# Side-chain replacements in a nanobody directed at the protease Prp

The chemical problem at this site on Prp, a ribosomal processing cysteine protease from Spirochaetota, was one of mixed character. Helix, strand and loop surfaces placed charged and polar groups beside aromatic and aliphatic ones. A binder had to cover nonpolar surface while compensating polar groups for the water they lost. All structures and outcomes below came from a structural model and are plausible predictions that have not been verified by measurement.

Target sequence: MIEVRACLGADGVLRRVDSSGHAGTGSAGRDLVCAAVSVLLRTAYEVLAQVPGTRVEGSAPEPGSLWFSLRDYPPGDADRLKGIGDFLLTGLSGLEREYPGALKLTMERHWREGYGS

Starting nanobody (VHH) sequence: QVQLVESGGGLVQAGDSLRLSCAASGLVSKIIAMGWFRQAPGREREFVASINLIGSTDYGTDSVKGRFAISRDNAKNTMYLQMNSLKPEDTAVYYCAAKVVDRNLKPSNYWGQGTQVTVSS

A model of the two together, with the target as the first chain:
């Protein structure tokens, strides 16, 4: 099972994502979930990193392990950044609904800036 | 590795136009965005404009937006900055930049050597 943990700030901006695990043993449908989660996470990272004035950190040290964190951004871009996060979480939530037991999405709010990754 | 070479700078009068070019070479397939920054003497380097892989653009200030236009020719791996209605405050060294992100989410920024733009009144 892939586990994705997302932390949102009070303003609704996605502050951190941690992803670990594999879709599990067996079917071609689980291979699709792994690929879809990877594309969604990596694309979200790239789009966040392209926003001028943002500071994004991340690591994908091995297969099935990825995290990224939005460390800083211009306050005037909060709505844009919220939109990127909403797109990602909507996609992940859709995969969770369609492929039960392959992906678990956990969402938390009120992330404290400057602590951990 | 990515190498960036700027050209098209020079001395012009207020109200003139210039087009800057930035040719990218090396591992250009890894570039996710390119952009222009400028630095005037005694000031910090400031963001001017950027363009991503799908052609979406961003501009640093309202005074730049509307006078400057960034574009890219993917076939030539070349980015352009069209600068219209130039003002003396646009005088700076203009730097081309490229952002590369590897599969391990380790970002790298590459910079050109800069081209001087001087706008006299």
């Amino acid at each position: 099972m892939i586990e994705v943990r997302a932390c949102l700030g009070a303003d609704g901006v996605l502050r951190r994502v941690d992803s670990s695990g594999h879709a599990g043993t067996g079917s071609a449908g689980r291979d699709l979930v792994c690929a879809a989660v990877s594309v969604l996470l990596r694309t979200a990272y790239e789009v966040l990193a392209q926003v001028p004035g943002t500071r994004v950190e991340g690591s994908a040290p091995e297969p099935g392990s990825l995290w990224f964190s939005l460390r800083d951004y211009p306050p005037g871009d909060a709505d844009r950044l919220k939109g990127i996060g909403d797109f990602l979480l909507t996609g992940l939530s859709g995969l969770e609904r369609e492929y039960p037991g392959a992906l678990k999405l956990t969402m938390e709010r009120h992330w404290r800036e400057g602590y951990g990754s | 590795q990515v190498q960036l070479v700027e050209s098209g700078g020079g001395l012009v009068q207020a109200g003139d136009s210039l087009r800057l070019s930035c040719a990218a070479s090396g591992l250009v397939s890894k570039i996710i965005a390119m952009g222009w920054f400028r630095q005037a003497p005694g000031r910090e380097r400031e963001f001017v404009a950027s363009i991503n892989l799908i052609g979406s653009t961003d501009y640093g200030t309202d005074s730049v937006k509307g006078r400057f236009a960034i574009s890219r020719d993917n076939a030539k791996n070349t980015m352009y900055l069209q600068m219209n209605s130039l003002k003396p405050e646009d005088t700076a060294v203009y730097y081309c930049a490229a952002k590369v992100v590897d599969r391990n989410l380790k970002p790298s920024n590459y910079w050109g050597q800069g081209t001087q733009v001087t706008v006299s009144s």

Residues are numbered sequentially along each chain, without an antibody numbering scheme. All replacements were in the binder, and each variant was built on and compared with the current lead, initially the starting design.

At the outset, the binder's CDR3 loop lay against target Arg42, Tyr45 and Ala49 and the stretch from Gly58 to Ala60. CDR1 met target Glu46 and Gln50, while CDR2 reached Gln50, Pro52 and Arg80. Framework Phe47 also rested on target Pro52.

## D58I + K106G

Binder Asp58, in CDR2, lay against target Pro52 and formed a salt bridge with Arg80. Binder Lys106, in CDR3, only grazed target Gly58 and Ser59. Predicted affinity decreased sharply, and the variant was set aside. No reliable pose emerged. Isoleucine could not pair with the arginine, and glycine may have loosened CDR3, but the two effects could not be separated.

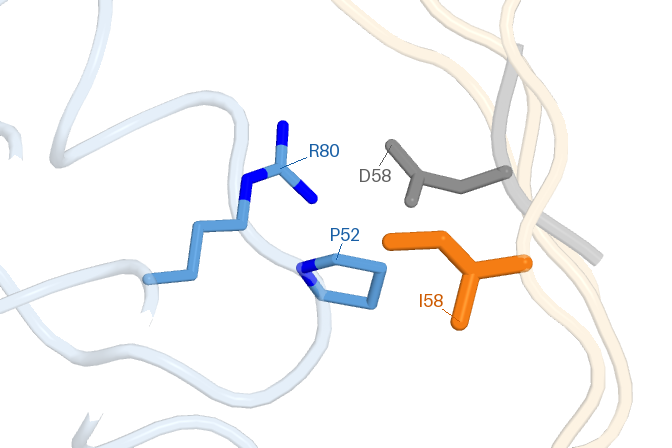
D58I near target Pro52 and Arg80, with the old side chain in gray, the new one in orange and target residues in blue. Here and below, any dashes link polar atoms that lie close in one sampled model; the text goes by what most predictions agree on, which may be fewer bonds.

## D58S + K106E

The same binder positions, one paired with target Arg80 and the other at the strand's margin, received serine and glutamate. The modelled interface deteriorated. Ser58 still touched target Pro52 but made no salt bridge, Glu106 found no stable partner, and binder Leu105 lost contact with target Phe68. The missing charge pair was a plausible cause.

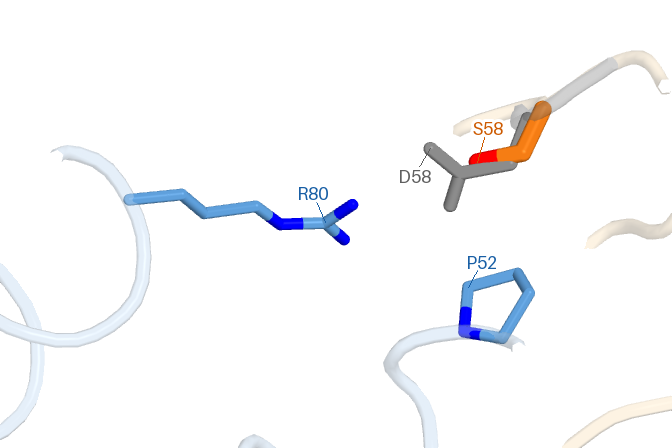
D58S beside target Pro52 and Arg80.

## K99T + V101G

In CDR3, Lys99 rested on target Ala49 and Val101 on target Tyr45, both helical residues. Replacing them was predicted to be severely damaging, and the complex could not be modelled with confidence. Both replacements shortened or removed a side chain, which probably withdrew nonpolar cover from the helix.

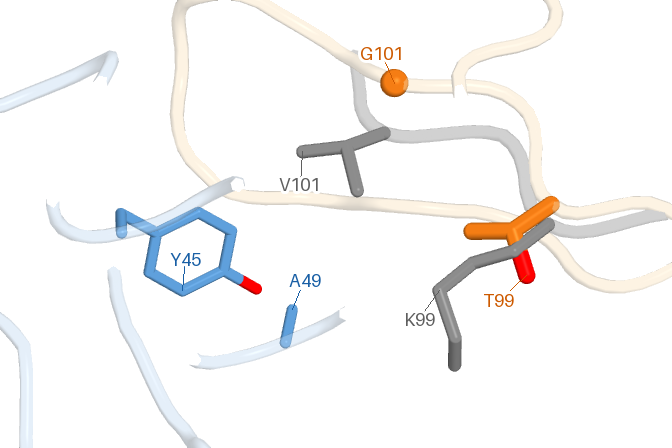
K99T + V101G laid onto the earlier design's pose, with target Tyr45 and Ala49.

## N104V + L105F

Binder Asn104 shared a main-chain hydrogen bond with target Ala60. Its CDR3 neighbor Leu105 sat among target Tyr45, Gly58, Ser59, Leu66 and Phe68, with its backbone hydrogen-bonded to Tyr45. This pair was expected to reduce affinity greatly. The model gave no dependable pose. A phenyl ring may have been too large for the leucine's space, although the branched valine could also have disturbed the backbone.

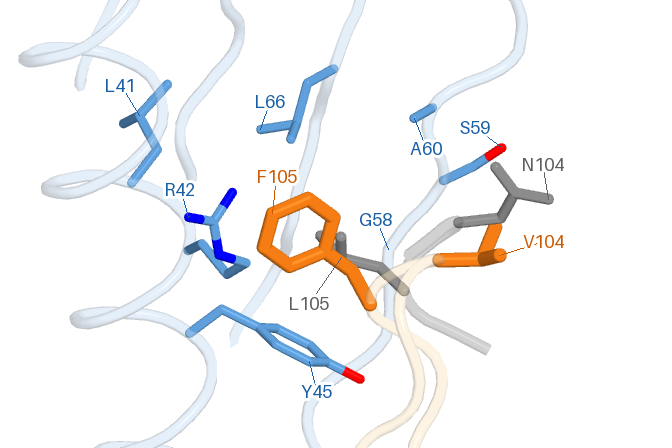
N104V + L105F with target Leu41, Arg42, Tyr45, Gly58, Ser59, Ala60 and Leu66.

## N52S + P107K

Binder Asn52, in CDR2, hydrogen-bonded to target Gln50, while Pro107, in CDR3, made only glancing contact with target Tyr45. Predicted affinity increased substantially, and this variant became the current lead. Lys107 lay against Tyr45 and hydrogen-bonded to the backbone of target Val56. Ser52 scarcely reached Gln50, and binder Leu105 lost its contact with target Phe68, so neither earlier interaction appeared essential. The longer reach at position 107 was the likelier source of the gain.

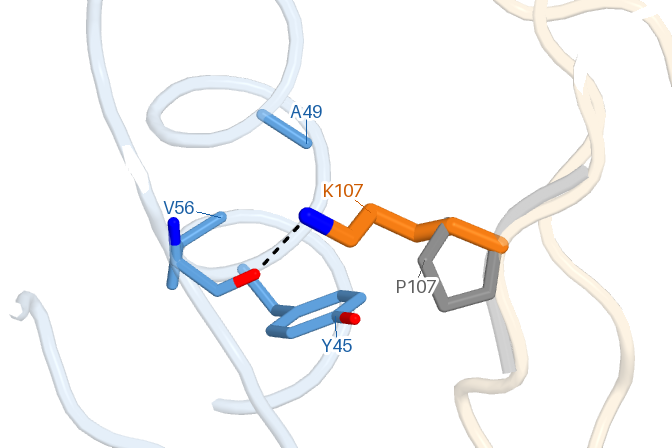
P107K with target Tyr45, Ala49 and Val56.

## R103K + L105A

Binder Arg103, in CDR3, used its backbone to hydrogen-bond to target Arg42, and Leu105 filled the space between target Tyr45 and the strands. The modelled interface deteriorated drastically, leaving no credible pose. Lysine preserved the charge and backbone at position 103, so suspicion fell mainly on the cavity that alanine would leave.

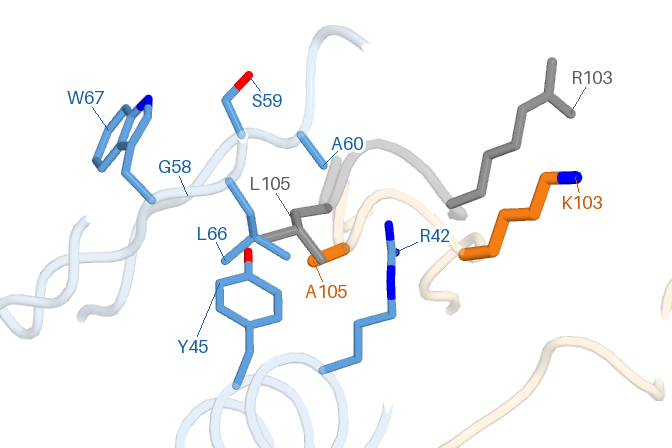
R103K + L105A laid onto the earlier design's pose, with target residues including Arg42, Tyr45 and Leu66.

## I32M + L105Y

Binder Ile32, in CDR1, lay across target Glu46 and Gln50 and made a backbone hydrogen bond to the latter. Leu105 still occupied its niche by target Tyr45 and Leu66. A large decrease in affinity was predicted, with no trustworthy placement of the binder. As with phenylalanine, an aromatic ring at position 105 may not have fitted, though the contribution of methionine remained unknown.

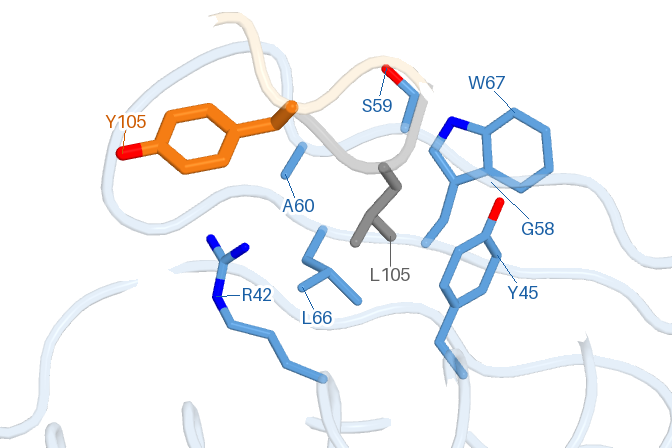
L105Y laid onto the earlier design's pose, with target residues including Tyr45, Gly58 and Leu66.

## A33V + N109D

Binder Ala33, in CDR1, just brushed target Gln50, and Asn109, in CDR3, had no persistent target contact. The pair was predicted to be advantageous and was carried into the current lead. Val33 now packed against Gln50, suggesting that its added methyl groups filled a small gap. Asp109 remained without a partner, so any contribution from it was presumably indirect.

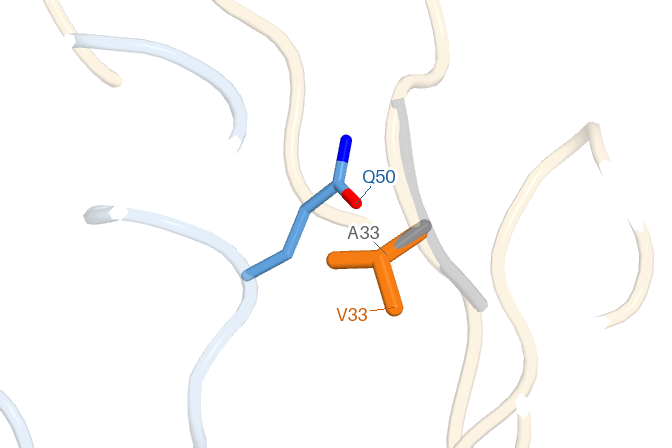
A33V next to target Gln50.

## N104F + K107L

Binder Asn104 held target Ala60 through the main chain, while Lys107 touched target Tyr45 and bonded to the Val56 backbone. These replacements were expected to enhance affinity, and both joined the current lead. Phe104 kept the backbone bond and added contact with target Pro61. Leu107 gave up the Val56 bond but covered both Tyr45 and Ala49, and binder Val101 gained contact with target Glu46. Broader nonpolar packing probably outweighed the lost hydrogen bond.

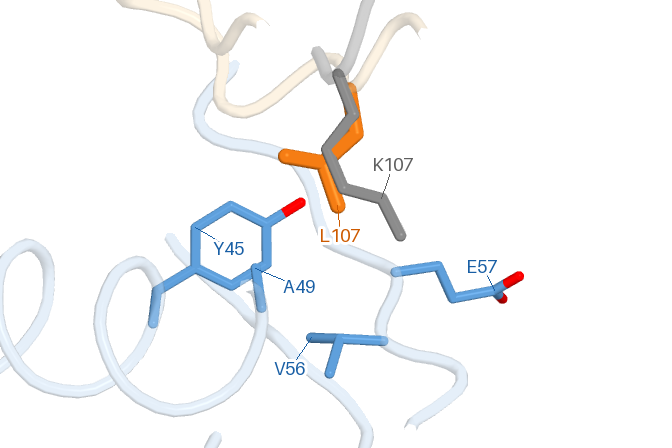
K107L with target Tyr45, Ala49, Val56 and Glu57.

## R103K + L105I

Binder Arg103 made its backbone bond to target Arg42, and Leu105 touched target Tyr45, Gly58, Ser59, Ala60 and Leu66. Predicted affinity decreased, and the current lead was retained. Lys103 preserved the bond, while Ile105 kept the leucine's contacts and also reached Arg42. The contacts therefore did not explain the decline. Survival of the pose with Lys103 did suggest that alanine had been the main problem in R103K + L105A.

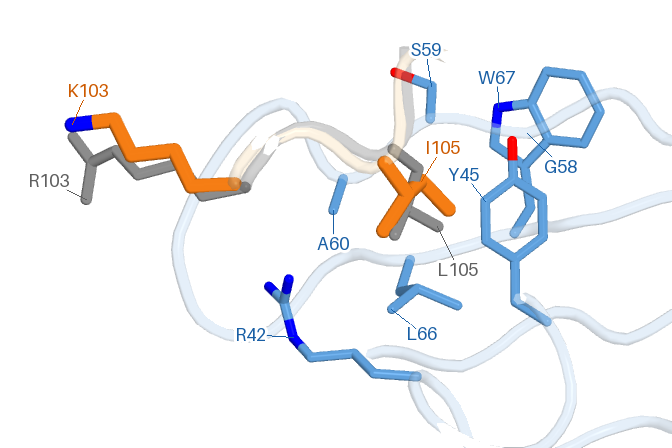
R103K + L105I with target residues including Arg42, Tyr45 and Leu66.

## D58P + K99R

Binder Asp58 engaged target Pro52 and Arg80, and Lys99 lay on target Ala49. The combination was predicted to be damaging. Pro58 made no lasting target contact, and Arg99 hydrogen-bonded to the Ala49 backbone in place of the lysine's packing. Binder Tyr59 moved into contact with target Val51 and Pro52 and hydrogen-bonded to Arg80. These new interactions apparently did not make up for the lost salt bridge and packing.

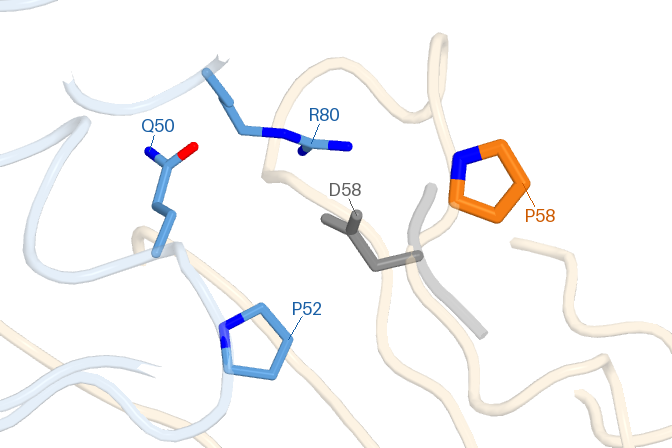
D58P with target Gln50, Pro52 and Arg80.

## L107P + D109N

Both replacements restored starting residues: binder Leu107 had covered target Tyr45 and Ala49, and Asp109 had no regular partner. The modelled interface deteriorated markedly. Pro107 hardly reached Tyr45, and Asn109 stayed out of contact. Binder Lys99, Val101 and Leu105 lost packing against target Ala49, Glu46 and Ala60, respectively, although Lys99 and Lys106 gained hydrogen bonds to the target backbone at Ala49 and Gly58. Proline probably both uncovered the helix and altered how CDR3 was seated.

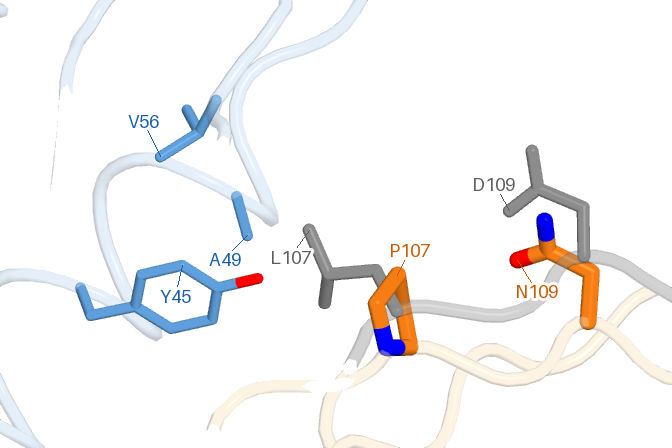
L107P + D109N with target Tyr45, Ala49 and Val56.

## D58S + F104D

Binder Asp58 supplied the salt bridge to target Arg80, and Phe104 combined a backbone bond to target Ala60 with packing on Pro61. The variant was expected to reduce affinity. Ser58 retained only the contact with target Pro52, and Asp104 only the backbone bond. Each position had thus lost a side-chain interaction, and either loss could have been responsible.

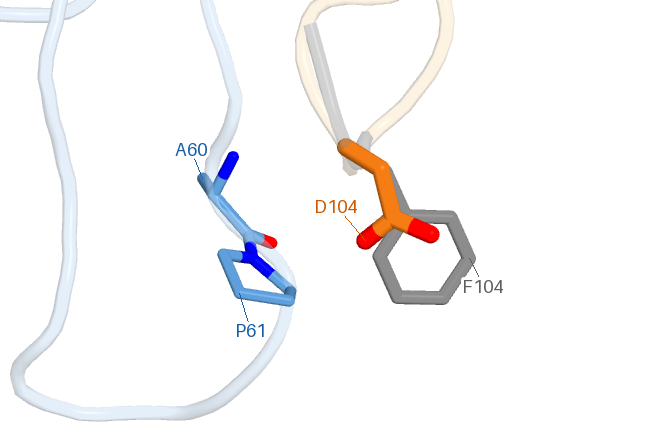
F104D beside target Ala60 and Pro61.

## S52T + F104M

Binder Ser52 lay at the limit of contact with target Gln50, and Phe104 engaged target Ala60 and Pro61. The replacements were predicted to be tolerated, with essentially no change, and the current lead stayed in place. Thr52 packed against Gln50 and Met104 reproduced the phenylalanine's interactions, while binder Val101 lost contact with target Glu46. Position 104 seemed to need nonpolar reach more than aromaticity, although offsetting effects could not be excluded.

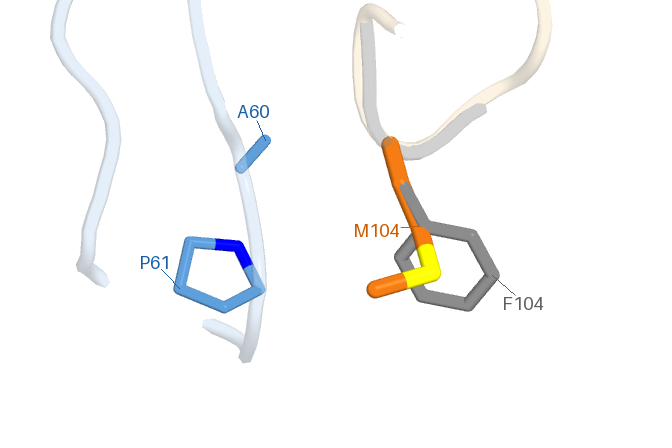
F104M beside target Ala60 and Pro61.

## K99G + V101T

Binder Lys99 covered target Ala49, and Val101 lay against target Tyr45 and Glu46. Predicted affinity decreased steeply, and no convincing complex was obtained. Glycine removed the lysine's hydrocarbon chain, and threonine put a hydroxyl in place of a methyl group. As in K99T + V101G, loss of nonpolar cover on the helix was a likely cause, but neither position was tested alone.

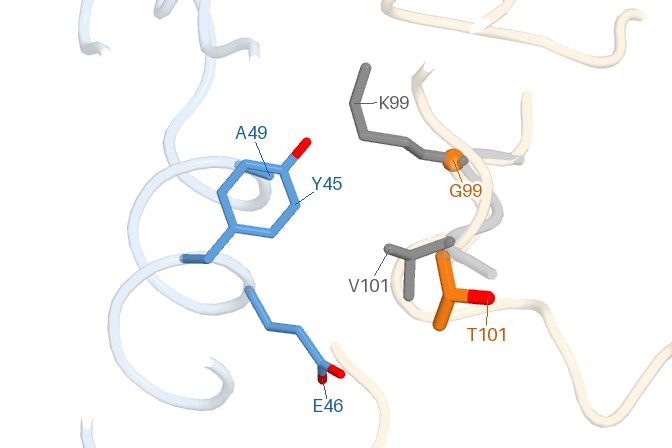
K99G + V101T laid onto the earlier design's pose, with target Tyr45, Glu46 and Ala49.

## I32V + S50M

Binder Ile32 contacted target Glu46 and Gln50, while Ser50, in CDR2, only skimmed target Pro52. Here the modelled interface deteriorated. Val32 retained the same partners and the backbone bond to Gln50, and Met50 packed against Pro52. The contacts offered no clear explanation for the result.

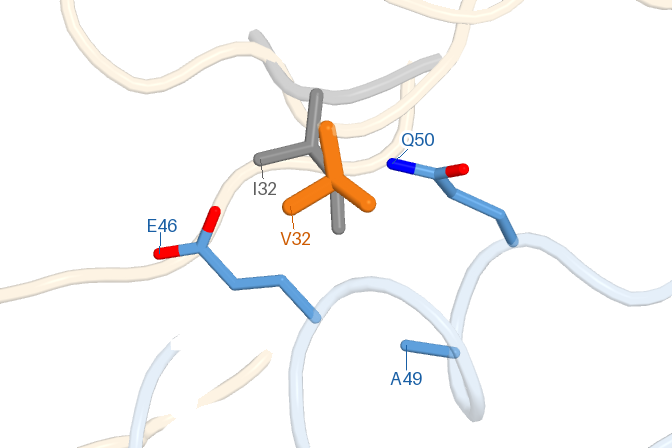
I32V with target Glu46, Ala49 and Gln50.

## V33R + L105F

Binder Val33 rested on target Gln50, and Leu105 lay between target Tyr45 and the strand residues Gly58, Ser59 and Leu66. The pair was predicted to be highly damaging, and the binder could not be placed reliably. This had now happened each time position 105 carried an aromatic ring, consistent with a restricted space, although the bulky arginine may have contributed.

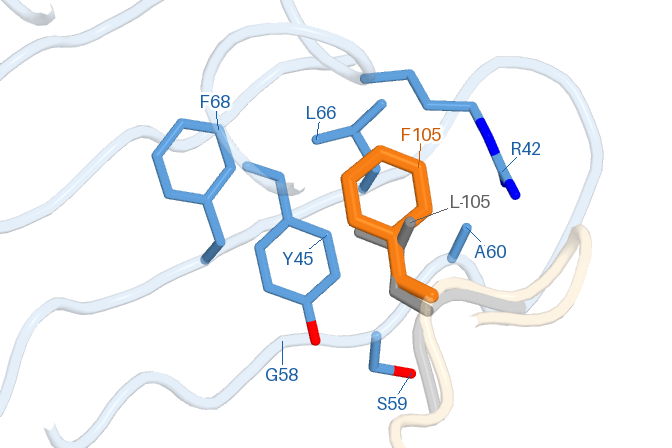
L105F with target residues including Tyr45, Leu66 and Phe68.

## F104N + L105V

Binder Phe104 engaged target Ala60 and Pro61, and Leu105 extended past target Tyr45 to Leu66. A decrease in affinity was predicted. Both backbone hydrogen bonds persisted, but Asn104 no longer touched Pro61 and Val105 fell short of Leu66. The smaller side chains evidently supported the pose while probably filling the interface less well.

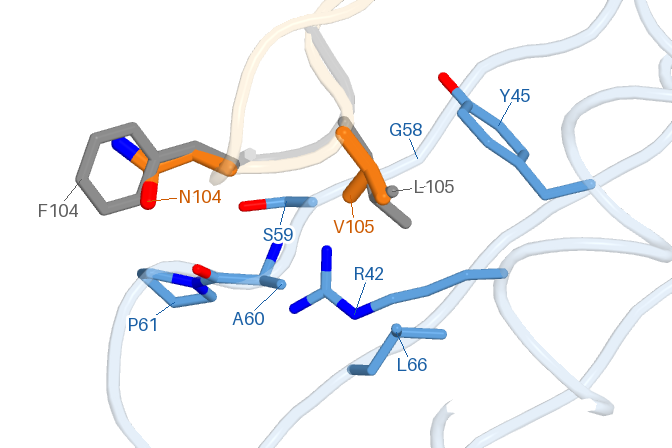
F104N + L105V with target residues including Tyr45, Ala60, Pro61 and Leu66.

## V33R + F104N

Binder Val33 sat against target Gln50, and Phe104 against target Pro61, with its backbone bonded to Ala60. This variant was expected to reduce affinity and was not adopted. Arg33 packed on Gln50 and hydrogen-bonded to its backbone, but brought a positive charge close to target Arg80. Asn104 kept its bond and touched Ala60, yet lost Pro61. Repulsion and reduced packing were both plausible causes. Because a pose survived with Arg33, phenylalanine was the likelier reason for its loss in V33R + L105F.

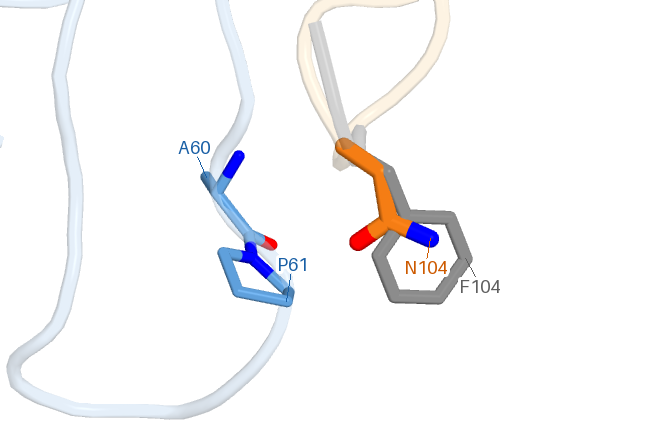
F104N beside target Ala60 and Pro61.

## The resulting design

The best design overall was the N104F + K107L variant, which differed from the start by A33V + N52S + N104F + P107L + N109D. Its interface was modelled with confidence, and its predicted affinity was much greater than that of the starting nanobody.

Final sequence: QVQLVESGGGLVQAGDSLRLSCAASGLVSKIIVMGWFRQAPGREREFVASISLIGSTDYGTDSVKGRFAISRDNAKNTMYLQMNSLKPEDTAVYYCAAKVVDRFLKLSDYWGQGTQVTVSS

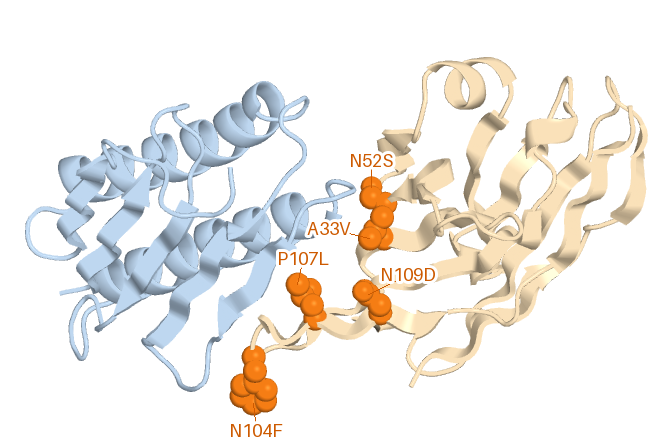
The whole final complex, with the target in pale blue, the binder in pale orange and side chains differing from the start as orange spheres.

## What the predictions favored at this site

Because replacements always came in pairs, preferences at single positions remained inferences. The predictions favored a CDR3 that surrounded target Tyr45 with aliphatic side chains. Leucine suited binder position 105, where it reached target Leu66. Variants with isoleucine or valine there fared worse, and those with alanine or an aromatic ring had no reliable pose. Leu107, Val101 and the long chain of Lys99 completed the cover over target Tyr45, Glu46 and Ala49. Position 104 favored a large nonpolar residue, phenylalanine or possibly methionine, against target Pro61. Backbone hydrogen bonds from binder positions 103, 104 and 105 tied the loop to target Arg42, Ala60 and Tyr45.

Outside CDR3, the predictions favored Ile32 and Val33 against target Gln50, with serine or threonine acceptable at binder position 52. Binder Phe47 and Asp58 met target Pro52, and every variant that gave up the aspartate's salt bridge to target Arg80 was predicted to bind less well. The changes to avoid were that loss of charge pairing, a positive residue at binder position 33, proline at 107, short polar residues at 104, and shrinking positions 99 and 101 or making 101 polar.